# Side-chain swaps in a minibinder against a Chryseobacterium AraC family regulator

The target was an AraC family transcriptional regulator from Chryseobacterium, or possibly one domain of it. The site was a largely helical surface with a short adjoining loop, and the binder was a helical miniprotein of 89 residues.

Target sequence: MDAHLHIDHKNDPKEHLESVSLVNRFTVILQRDYKTEKKVSHYADQLRVSSRKLTDMTEFVYGKSAKQMIIEKVTFECEKAIKFSSKTLSEIAFDLGFKDEGNFSNFVKKHSGKKPSDMREIAGKI

Starting binder sequence: SKKKKELKRMIHKFFEILMVKGLLALFLRVQKAESEEEKERLRNAMFYYQSNMNDLEWDAEQALEGGDFEKVVEILKEALKDFIAVVEN

A model of the two together, with the target as the first chain:
Amino acid sequence: MDAHLHIDHKNDPKEHLESVSLVNRFTVILQRDYKTEKKVSHYADQLRVSSRKLTDMTEFVYGKSAKQMIIEKVTFECEKAIKFSSKTLSEIAFDLGFKDEGNFSNFVKKHSGKKPSDMREIAGKI
Amino acid sequence: SKKKKELKRMIHKFFEILMVKGLLALFLRVQKAESEEEKERLRNAMFYYQSNMNDLEWDAEQALEGGDFEKVVEILKEALKDFIAVVEN
């Protein structure tokens, strides 16, 4: 396999550590800010890198763009709130930074494949 | 207090080290994986590990704020156990 003949020292352990460290810092900021900041540019700015560099690093480490990682974090938190809190869907939408319940419901349906009301009805069994 | 502030710094450093080293260990397995299915499983493990460590760090800081030092130690031991499981498997 000729790919090994063209591999230089770009993938050395030092580069791997730097990539993992940057992506770790991204996830720390994401944990802090995901409710109010859903744009890649916010996180890239906090890390003092371009959005392109941030996405290159998240793709290298996680196989996912920075945007995908933000969407997955927000989706996870939406599902958790729907299933395990007593808040109304409107209250959850507001708490997680959506314009209104419609915007929230569309987001959840798109990224979870189920309506929020359907998730809550199922979670309410037993 | 000055002592509580120093302990909080130590807790943060502890979790930062475990996070970066644990994620690196899993990432090196991703690099060696022979199938996309195995890479995806490992990347999901990275996501779970990261999420769990962030939750444990939050819990440890809350226990420290409440003066429950025995709970802090218990949480750090659990974090270390989870880290060892990642780096040894």
């Amino acid at each position: 396999m000729d790919a090994h003949l063209h591999i230089d020292h770009k993938n050395d352990p030092k580069e791997h550590l730097e990539s993992v460290s940057l992506v770790n810092r991204f996830t720390v900021i994401l944990q802090r800010d995901y409710k109010t900041e859903k744009k890649v540019s916010h996180y890239a700015d906090q890390l003092r890198v371009s959005s392109r560099k941030l996405t290159d690093m998240t793709e290298f480490v996680y196989g996912k763009s920075a945007k995908q990682m933000i969407i997955e974090k927000v989706t996870f938190e939406c599902e958790k709130a729907i299933k395990f809190s007593s808040k109304t869907l409107s209250e959850i939408a507001f708490d997680l930074g959506f314009k209104d319940e419609g915007n929230f419901s569309n987001f959840v349906k798109k990224h979870s494949g189920k309506k929020p009301s359907d998730m809550r009805e199922i979670a309410g069994k037993i | 207090s000055k002592k509580k502030k120093e302990l909080k710094r130590m807790i943060h450093k502890f979790f930062e080290i475990l996070m970066v080293k644990g994620l690196l260990a899993l990432f090196l397995r991703v690099q060696k994986a022979e199938s996309e299915e195995e890479k995806e499983r490992l990347r999901n493990a990275m996501f779970y590990y990261q999420s769990n460590m962030n939750d444990l760090e939050w819990d440890a800081e809350q226990a420290l704020e409440g003066g429950d030092f025995e709970k802090v130690v218990e949480i750090l031991k659990e974090a270390l156990k989870d880290f060892i499981a990642v780096v040894e498997n």

In the starting model, the binder's first helix lay against target His16, Leu17, Val20, Asn24, Phe60 and Val61, while its second helix met target Thr27, Tyr62 and Gly63. Every structure and every effect on binding described here was computed, not measured. Each design made one swap in the current lead, the best binder up to that point, and was compared with it.

## Leucine 24 to glutamine

Binder Leu24, in the first helix, rested against target His16 and Leu17. With glutamine there, the predicted hold on the target was far looser than the starting design's, and the swap was dropped. The variant could not be placed reliably on the target. A polar amide was probably a poor substitute for leucine beside this partly hydrophobic patch.

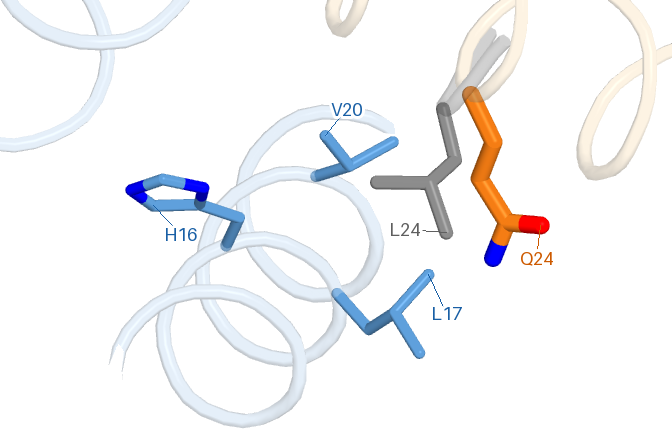
Leucine 24 to glutamine near target His16, Leu17 and Val20, with the old side chain in gray, the new one in orange and target residues in blue. Dashes in these pictures mark polar contacts in a single prediction; the text counts only contacts that most of the models share.

## Glutamate 88 to serine

Binder Glu88, in the third helix, had no consistent contact with the target. With serine, predicted affinity held about steady, and the lead was unchanged. Serine made no contact either, so this position probably lay too far away to matter.

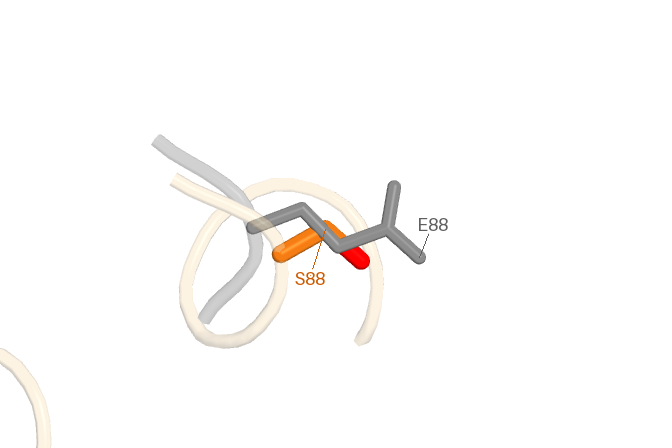
Glutamate 88 to serine, with no target residue near enough to draw.

## Glutamine 31 to valine

Binder Gln31, in the first helix, only grazed target His16 and Phe60. Valine was predicted to benefit binding, and this design became the current lead. Val31 merely brushed target Asn11 and His16, but binder Arg43 gained hydrogen bonds to the backbone of target Phe60 and Val61. The benefit may have been indirect, since valine's own contacts did little to explain it.

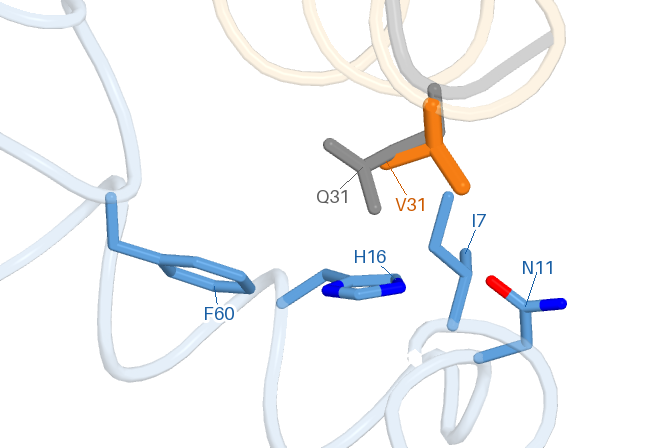
Glutamine 31 to valine near target Ile7, Asn11, His16 and Phe60.

## Methionine 19 to glutamine

Binder Met19, in the first helix, leaned on target Asn24. The glutamine design outperformed the current lead in the prediction and replaced it. Gln19 stayed against Asn24, while binder Leu23 shifted from target Val20 to Asn24 and binder Phe47 met target Phe76. An amide plausibly suited the polar asparagine better, though the neighbouring adjustments could also have contributed.

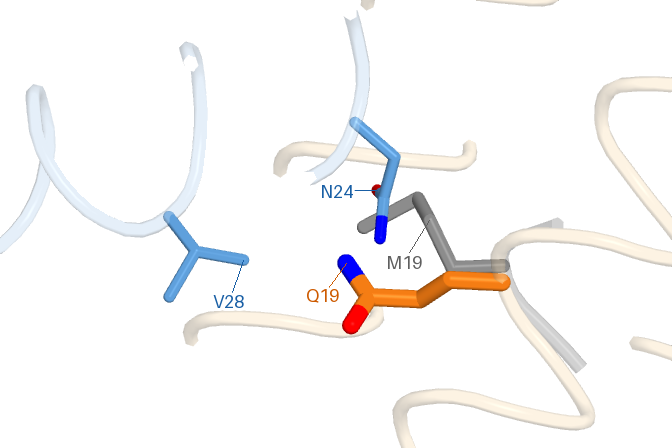
Methionine 19 to glutamine near target Asn24 and Val28.

## Valine 31 to arginine

Binder Val31 lightly touched target His16 in the current lead. With arginine, the modelled hold was neither firmer nor looser, so valine stayed. Arg31 reached target Lys10 and Phe60 and hydrogen-bonded to Asn11 and the Lys10 backbone, while binder Phe47 picked up target Glu72. The cost of immobilizing a long, charged side chain may have offset these additions.

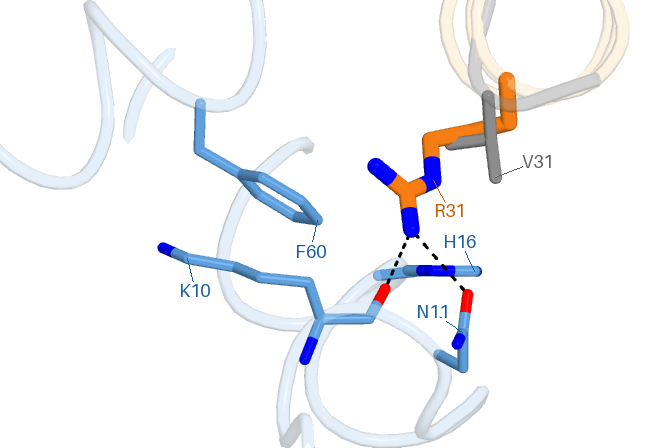
Valine 31 to arginine near target Lys10, Asn11, His16 and Phe60.

## Phenylalanine 47 to serine

Binder Phe47, in the second helix, lay against target Phe76. When the binder carried serine, its predicted affinity fell, and the swap was set aside. Ser47 only skimmed target Tyr62. Binder Gln50 gained a hydrogen bond to Tyr62, but binder Asn54 lost contact with target Gln31. Losing the contact between aromatic rings was the likely cost.

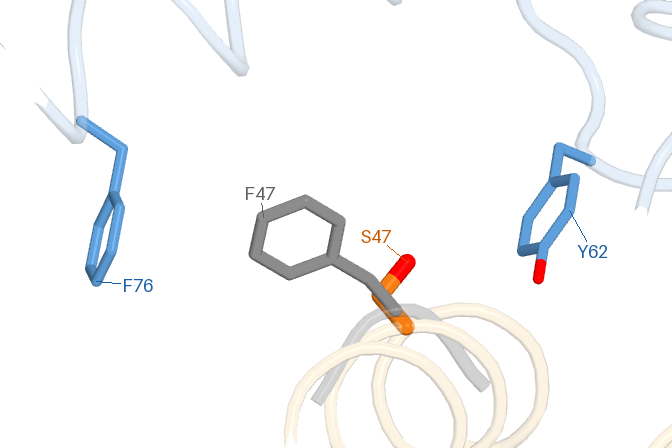
Phenylalanine 47 to serine near target Tyr62 and Phe76.

## Phenylalanine 47 to isoleucine

This design replaced the same binder ring, the partner of target Phe76, with a branched aliphatic side chain. The swap was computed to be detrimental and was not kept. Ile47 settled against target Tyr62 instead, and binder Val31 gained contact with target Lys10. Hydrophobic character alone apparently could not replace the ring's reach toward Phe76.

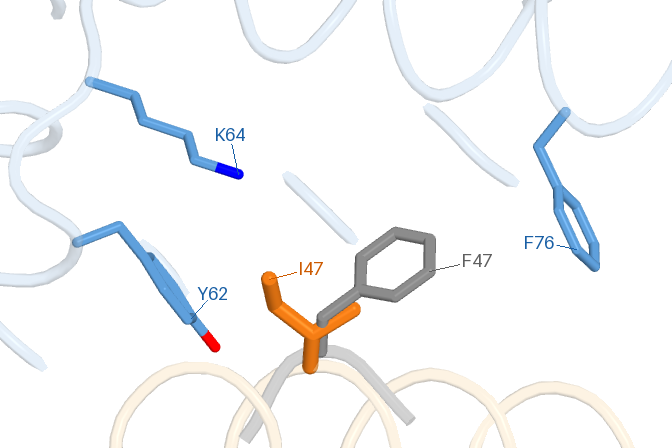
Phenylalanine 47 to isoleucine near target Tyr62, Lys64 and Phe76.

## Asparagine 54 to tryptophan

Binder Asn54, in the second helix, sat against target Gln31. The tryptophan design fell far short of the current lead in predicted binding and was discarded. Trp54 spread across target Thr27, Gln31 and Lys73, and binder Gln50 gained hydrogen bonds to target Asn24 and Tyr62. These added contacts did not explain the decline, although a bulky ring may have fitted poorly among polar neighbours.

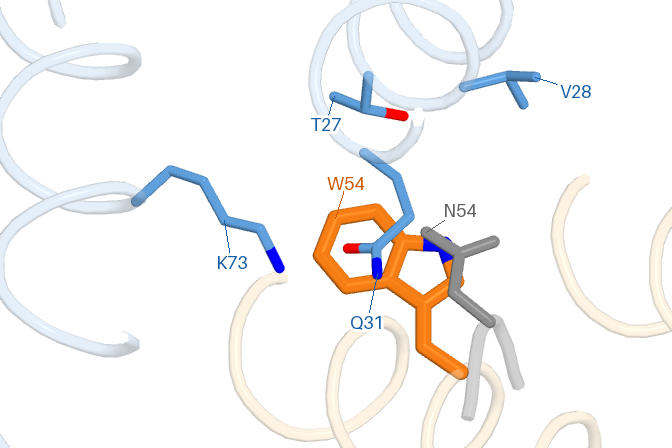
Asparagine 54 to tryptophan near target Thr27, Val28, Gln31 and Lys73.

## Arginine 43 to isoleucine

Binder Arg43, in the second helix, hydrogen-bonded to the backbone of target Phe60 and Val61 and lay along Tyr62 and Gly63. With isoleucine, the predicted hold was much looser, and arginine was retained. No dependable bound arrangement emerged. Arginine can donate hydrogen bonds to carbonyls exposed where a helix ends, an interaction that isoleucine's side chain presumably could not replace.

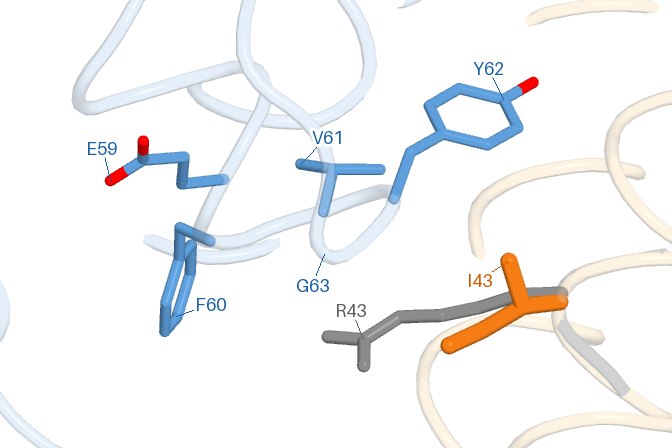
Arginine 43 to isoleucine, overlaid on the earlier design's pose, near target Glu59, Phe60, Val61, Tyr62 and Gly63.

## Phenylalanine 47 to valine

Here valine took the place of the binder ring that met target Phe76. Predicted affinity dropped sharply, and the lead stood. Val47 contacted target Tyr62, binder Gln50 gained a hydrogen bond to target Asn24, and binder Asn54 lost target Gln31. Like serine and isoleucine, valine missed Phe76, the probable shared problem. The contacts left unclear why it fared worse than serine.

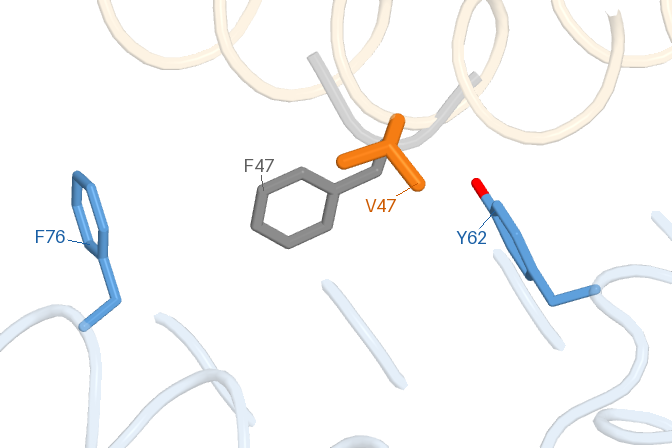
Phenylalanine 47 to valine near target Tyr62 and Phe76.

## Arginine 43 to methionine

Methionine offered a long, flexible, uncharged replacement for binder Arg43, which bonded to the backbone of target Phe60 and Val61. The swap was predicted to be severely detrimental and was rejected. Again the binder's placement was uncertain. Together with isoleucine, this suggested that the position needed arginine's charged, hydrogen-bonding tip as well as its length.

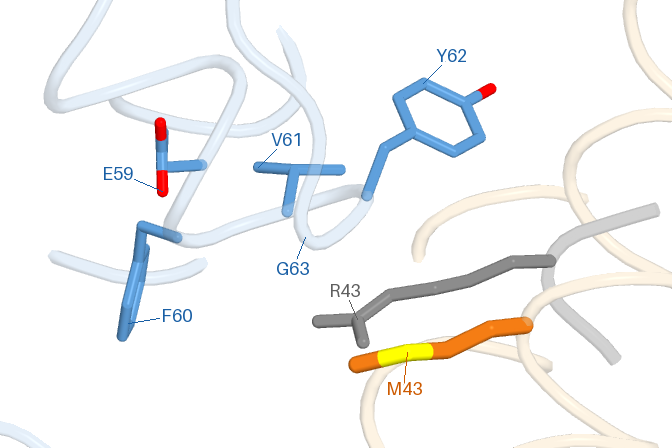
Arginine 43 to methionine near target Glu59, Phe60, Val61, Tyr62 and Gly63.

## Arginine 41 to glutamate

Binder Arg41, also in the second helix, made no lasting contact with the target. The glutamate design roughly matched the current lead in the prediction and was not adopted. Glu41 stayed clear of the target too, although binder Phe47 gained contact with target Glu72. Reversing the charge probably mattered little because the side chain lay outside the interface.

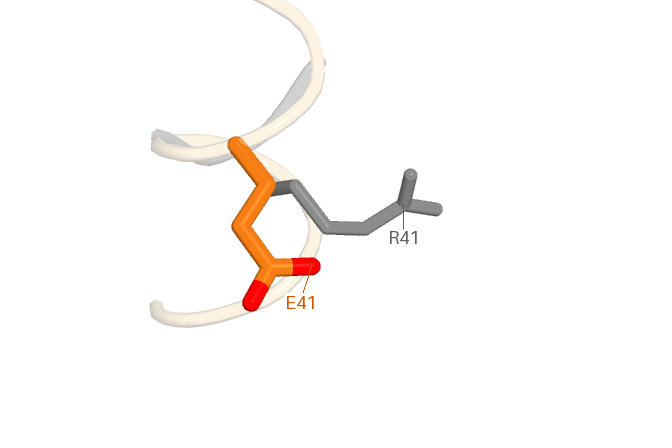
Arginine 41 to glutamate, with no target residue close enough to show.

## Serine 51 to asparagine

Binder Ser51, in the second helix, had no regular partner on the target. With asparagine, the modelled hold was firmer, and this design became the current lead. Asn51 hydrogen-bonded to target Lys73 and rested against Phe76, while binder Phe47 gained target Glu72 and binder Tyr48 gained Phe76. The longer amide seemed to bridge a gap that serine could not, extending the interface along this target helix.

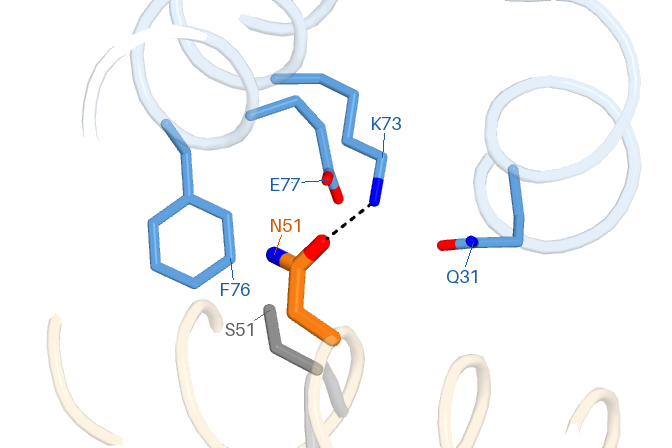
Serine 51 to asparagine near target Gln31, Lys73, Phe76 and Glu77.

## Phenylalanine 27 to methionine

Binder Phe27, in the first helix, nestled among target His16, Val20, Phe60 and Val61. With methionine, expected affinity fell steeply, so phenylalanine stayed. Met27 kept these neighbours except Val20. Binder Met46 gained target Val61, but binder Leu23 lost target Asn24 and binder Arg43 lost its backbone hydrogen bonds. The broad, rigid ring probably filled this hollow and steadied the surrounding contacts better than a flexible chain.

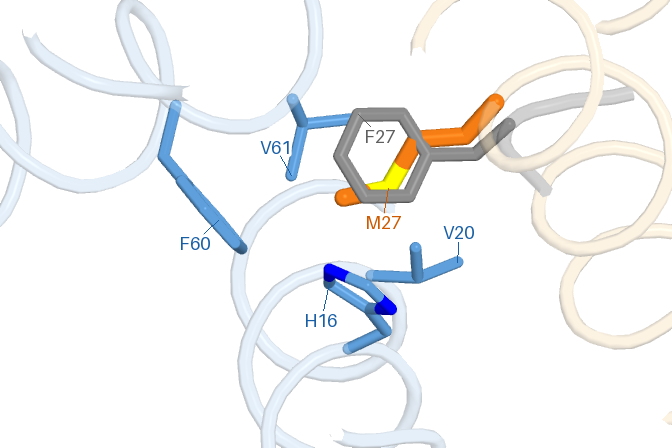
Phenylalanine 27 to methionine near target His16, Val20, Phe60 and Val61.

## Glutamine 50 to serine

Binder Gln50, in the second helix, lay against target Thr27 and hydrogen-bonded to it. Serine was neutral for predicted binding, and glutamine was retained. Ser50 gave up the close packing but preserved the hydrogen bond, suggesting that a polar partner for Thr27 counted for more than side-chain size.

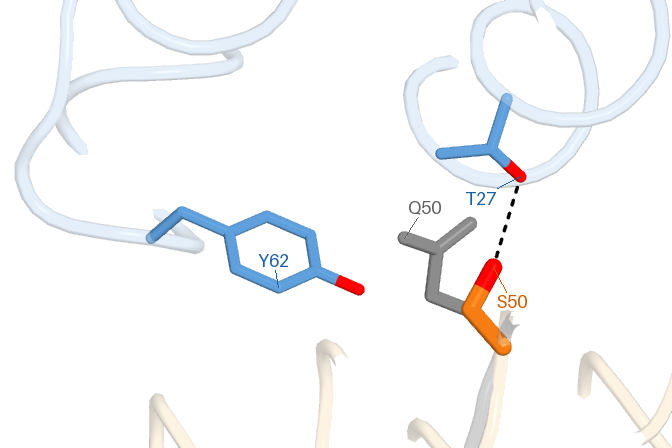
Glutamine 50 to serine near target Thr27 and Tyr62.

## Leucine 24 to glutamate

Binder Leu24 still covered target His16 and Leu17. The glutamate design badly underperformed the current lead in the prediction and was dropped. Glu24 kept only Leu17, and although binder Val31 moved against target His16, binder Gln19 lost its packing and hydrogen bond with target Asn24. As with glutamine, a polar group seemed ill suited to a spot that leucine had covered with hydrocarbon.

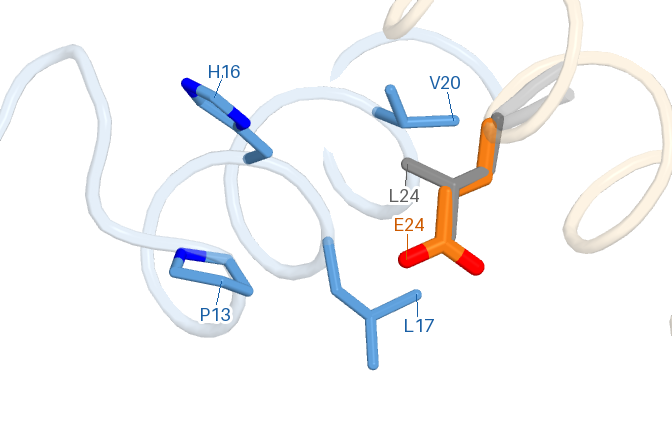
Leucine 24 to glutamate near target Pro13, His16, Leu17 and Val20.

## Valine 20 to methionine

Binder Val20, in the first helix, sat against target Asn24. With methionine, the computed hold was looser, and the swap was not carried forward. Met20 contacted target Leu17, Val20 and Ser21 in place of Asn24. The compact valine may have fitted between the helices better, despite methionine's wider reach.

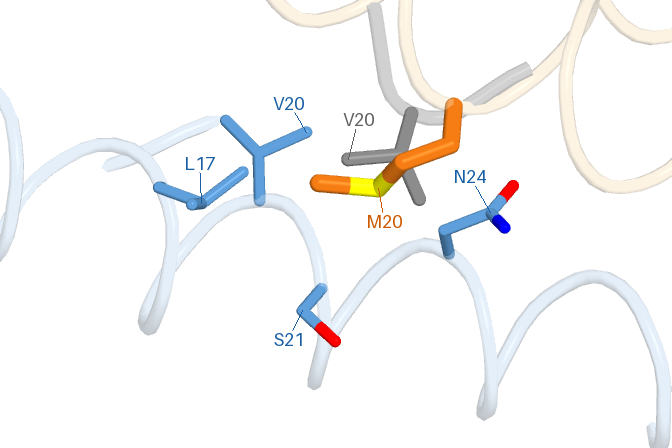
Valine 20 to methionine near target Leu17, Val20, Ser21 and Asn24.

## Valine 31 to arginine alongside asparagine 51

This swap was repeated in the lead carrying Asn51, where binder Val31 grazed target Lys10, Asn11 and His16. Predicted affinity again stayed about level, and valine remained. Arg31 hydrogen-bonded to target Asn11 and the Lys10 backbone and lay against Phe60, but binder Arg43 lost its bonds to the backbone of target Phe60 and Val61. Gains and losses may have cancelled.

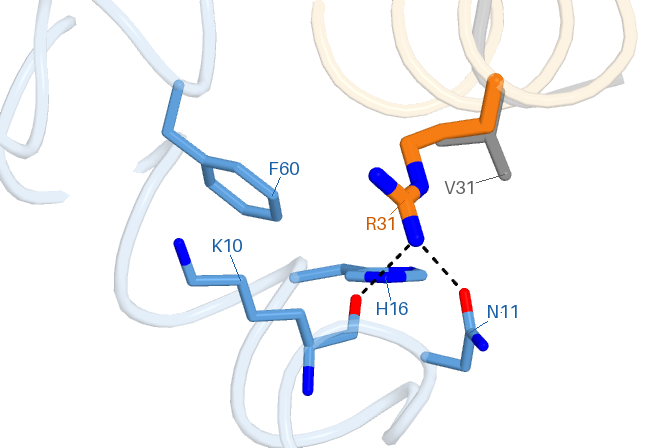
Valine 31 to arginine in the later lead, near target Lys10, Asn11, His16 and Phe60.

## Alanine 33 to serine

Binder Ala33, in a loop, did not consistently touch the target. The swap to serine was predicted to be neutral and was not kept. Ser33 also stayed away from the target, presumably leaving its hydroxyl with nothing to contribute.

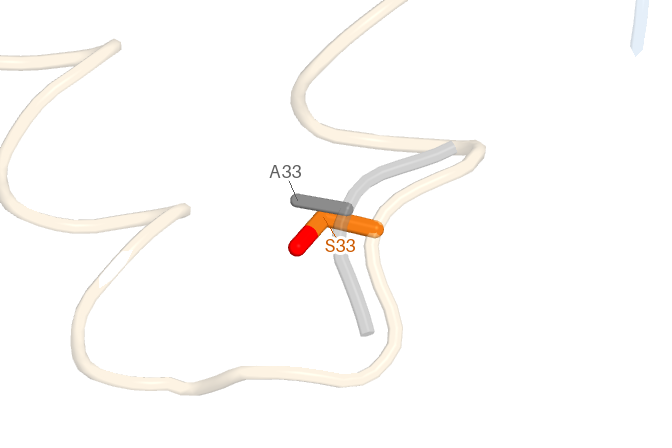
Alanine 33 to serine, with no target residue within drawing range.

## The final design and what the target favored

The best design overall combined glutamine 31 to valine, methionine 19 to glutamine and serine 51 to asparagine. Its predicted binding was far better than the starting design's, and its interface was modelled with confidence.

Final binder sequence: SKKKKELKRMIHKFFEILQVKGLLALFLRVVKAESEEEKERLRNAMFYYQNNMNDLEWDAEQALEGGDFEKVVEILKEALKDFIAVVEN

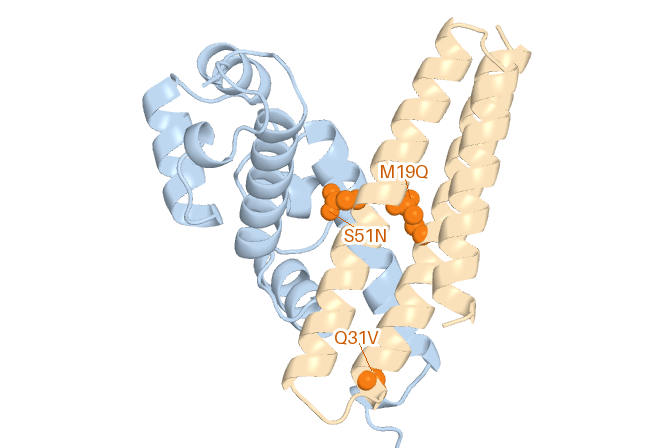
The whole final complex, with the target in pale blue, the binder in pale orange and side chains that differ from the start as orange spheres.

On the binder's first helix, the predictions favored hydrophobic Leu24 against target His16 and Leu17, and aromatic Phe27 among target His16, Val20, Phe60 and Val61. Near target Asn24, they favored an amide at binder position 19 and compact valine at position 20. At binder position 31, valine improved on glutamine, and arginine served about as well as valine.

On the second helix, they favored Arg43 reaching the backbone of target Phe60 and Val61, the Phe47 ring against target Phe76, and Asn51 bonding to target Lys73. At binder position 50, either glutamine or serine could hydrogen-bond to target Thr27. The final model also showed binder Asp55 forming a salt bridge with target Lys80 while lying near the like-charged Glu77, though no swap tested that position.

The predictions argued against polar residues at binder position 24, nonpolar replacements for Arg43, removing the rings at 27 or 47, and added bulk at 20 or 54. Swaps outside the interface, at 33, 41 and 88, made little difference. Extra contacts alone did not ensure better predicted binding, which appeared to depend on matching each side chain's shape and chemistry to its patch of the target.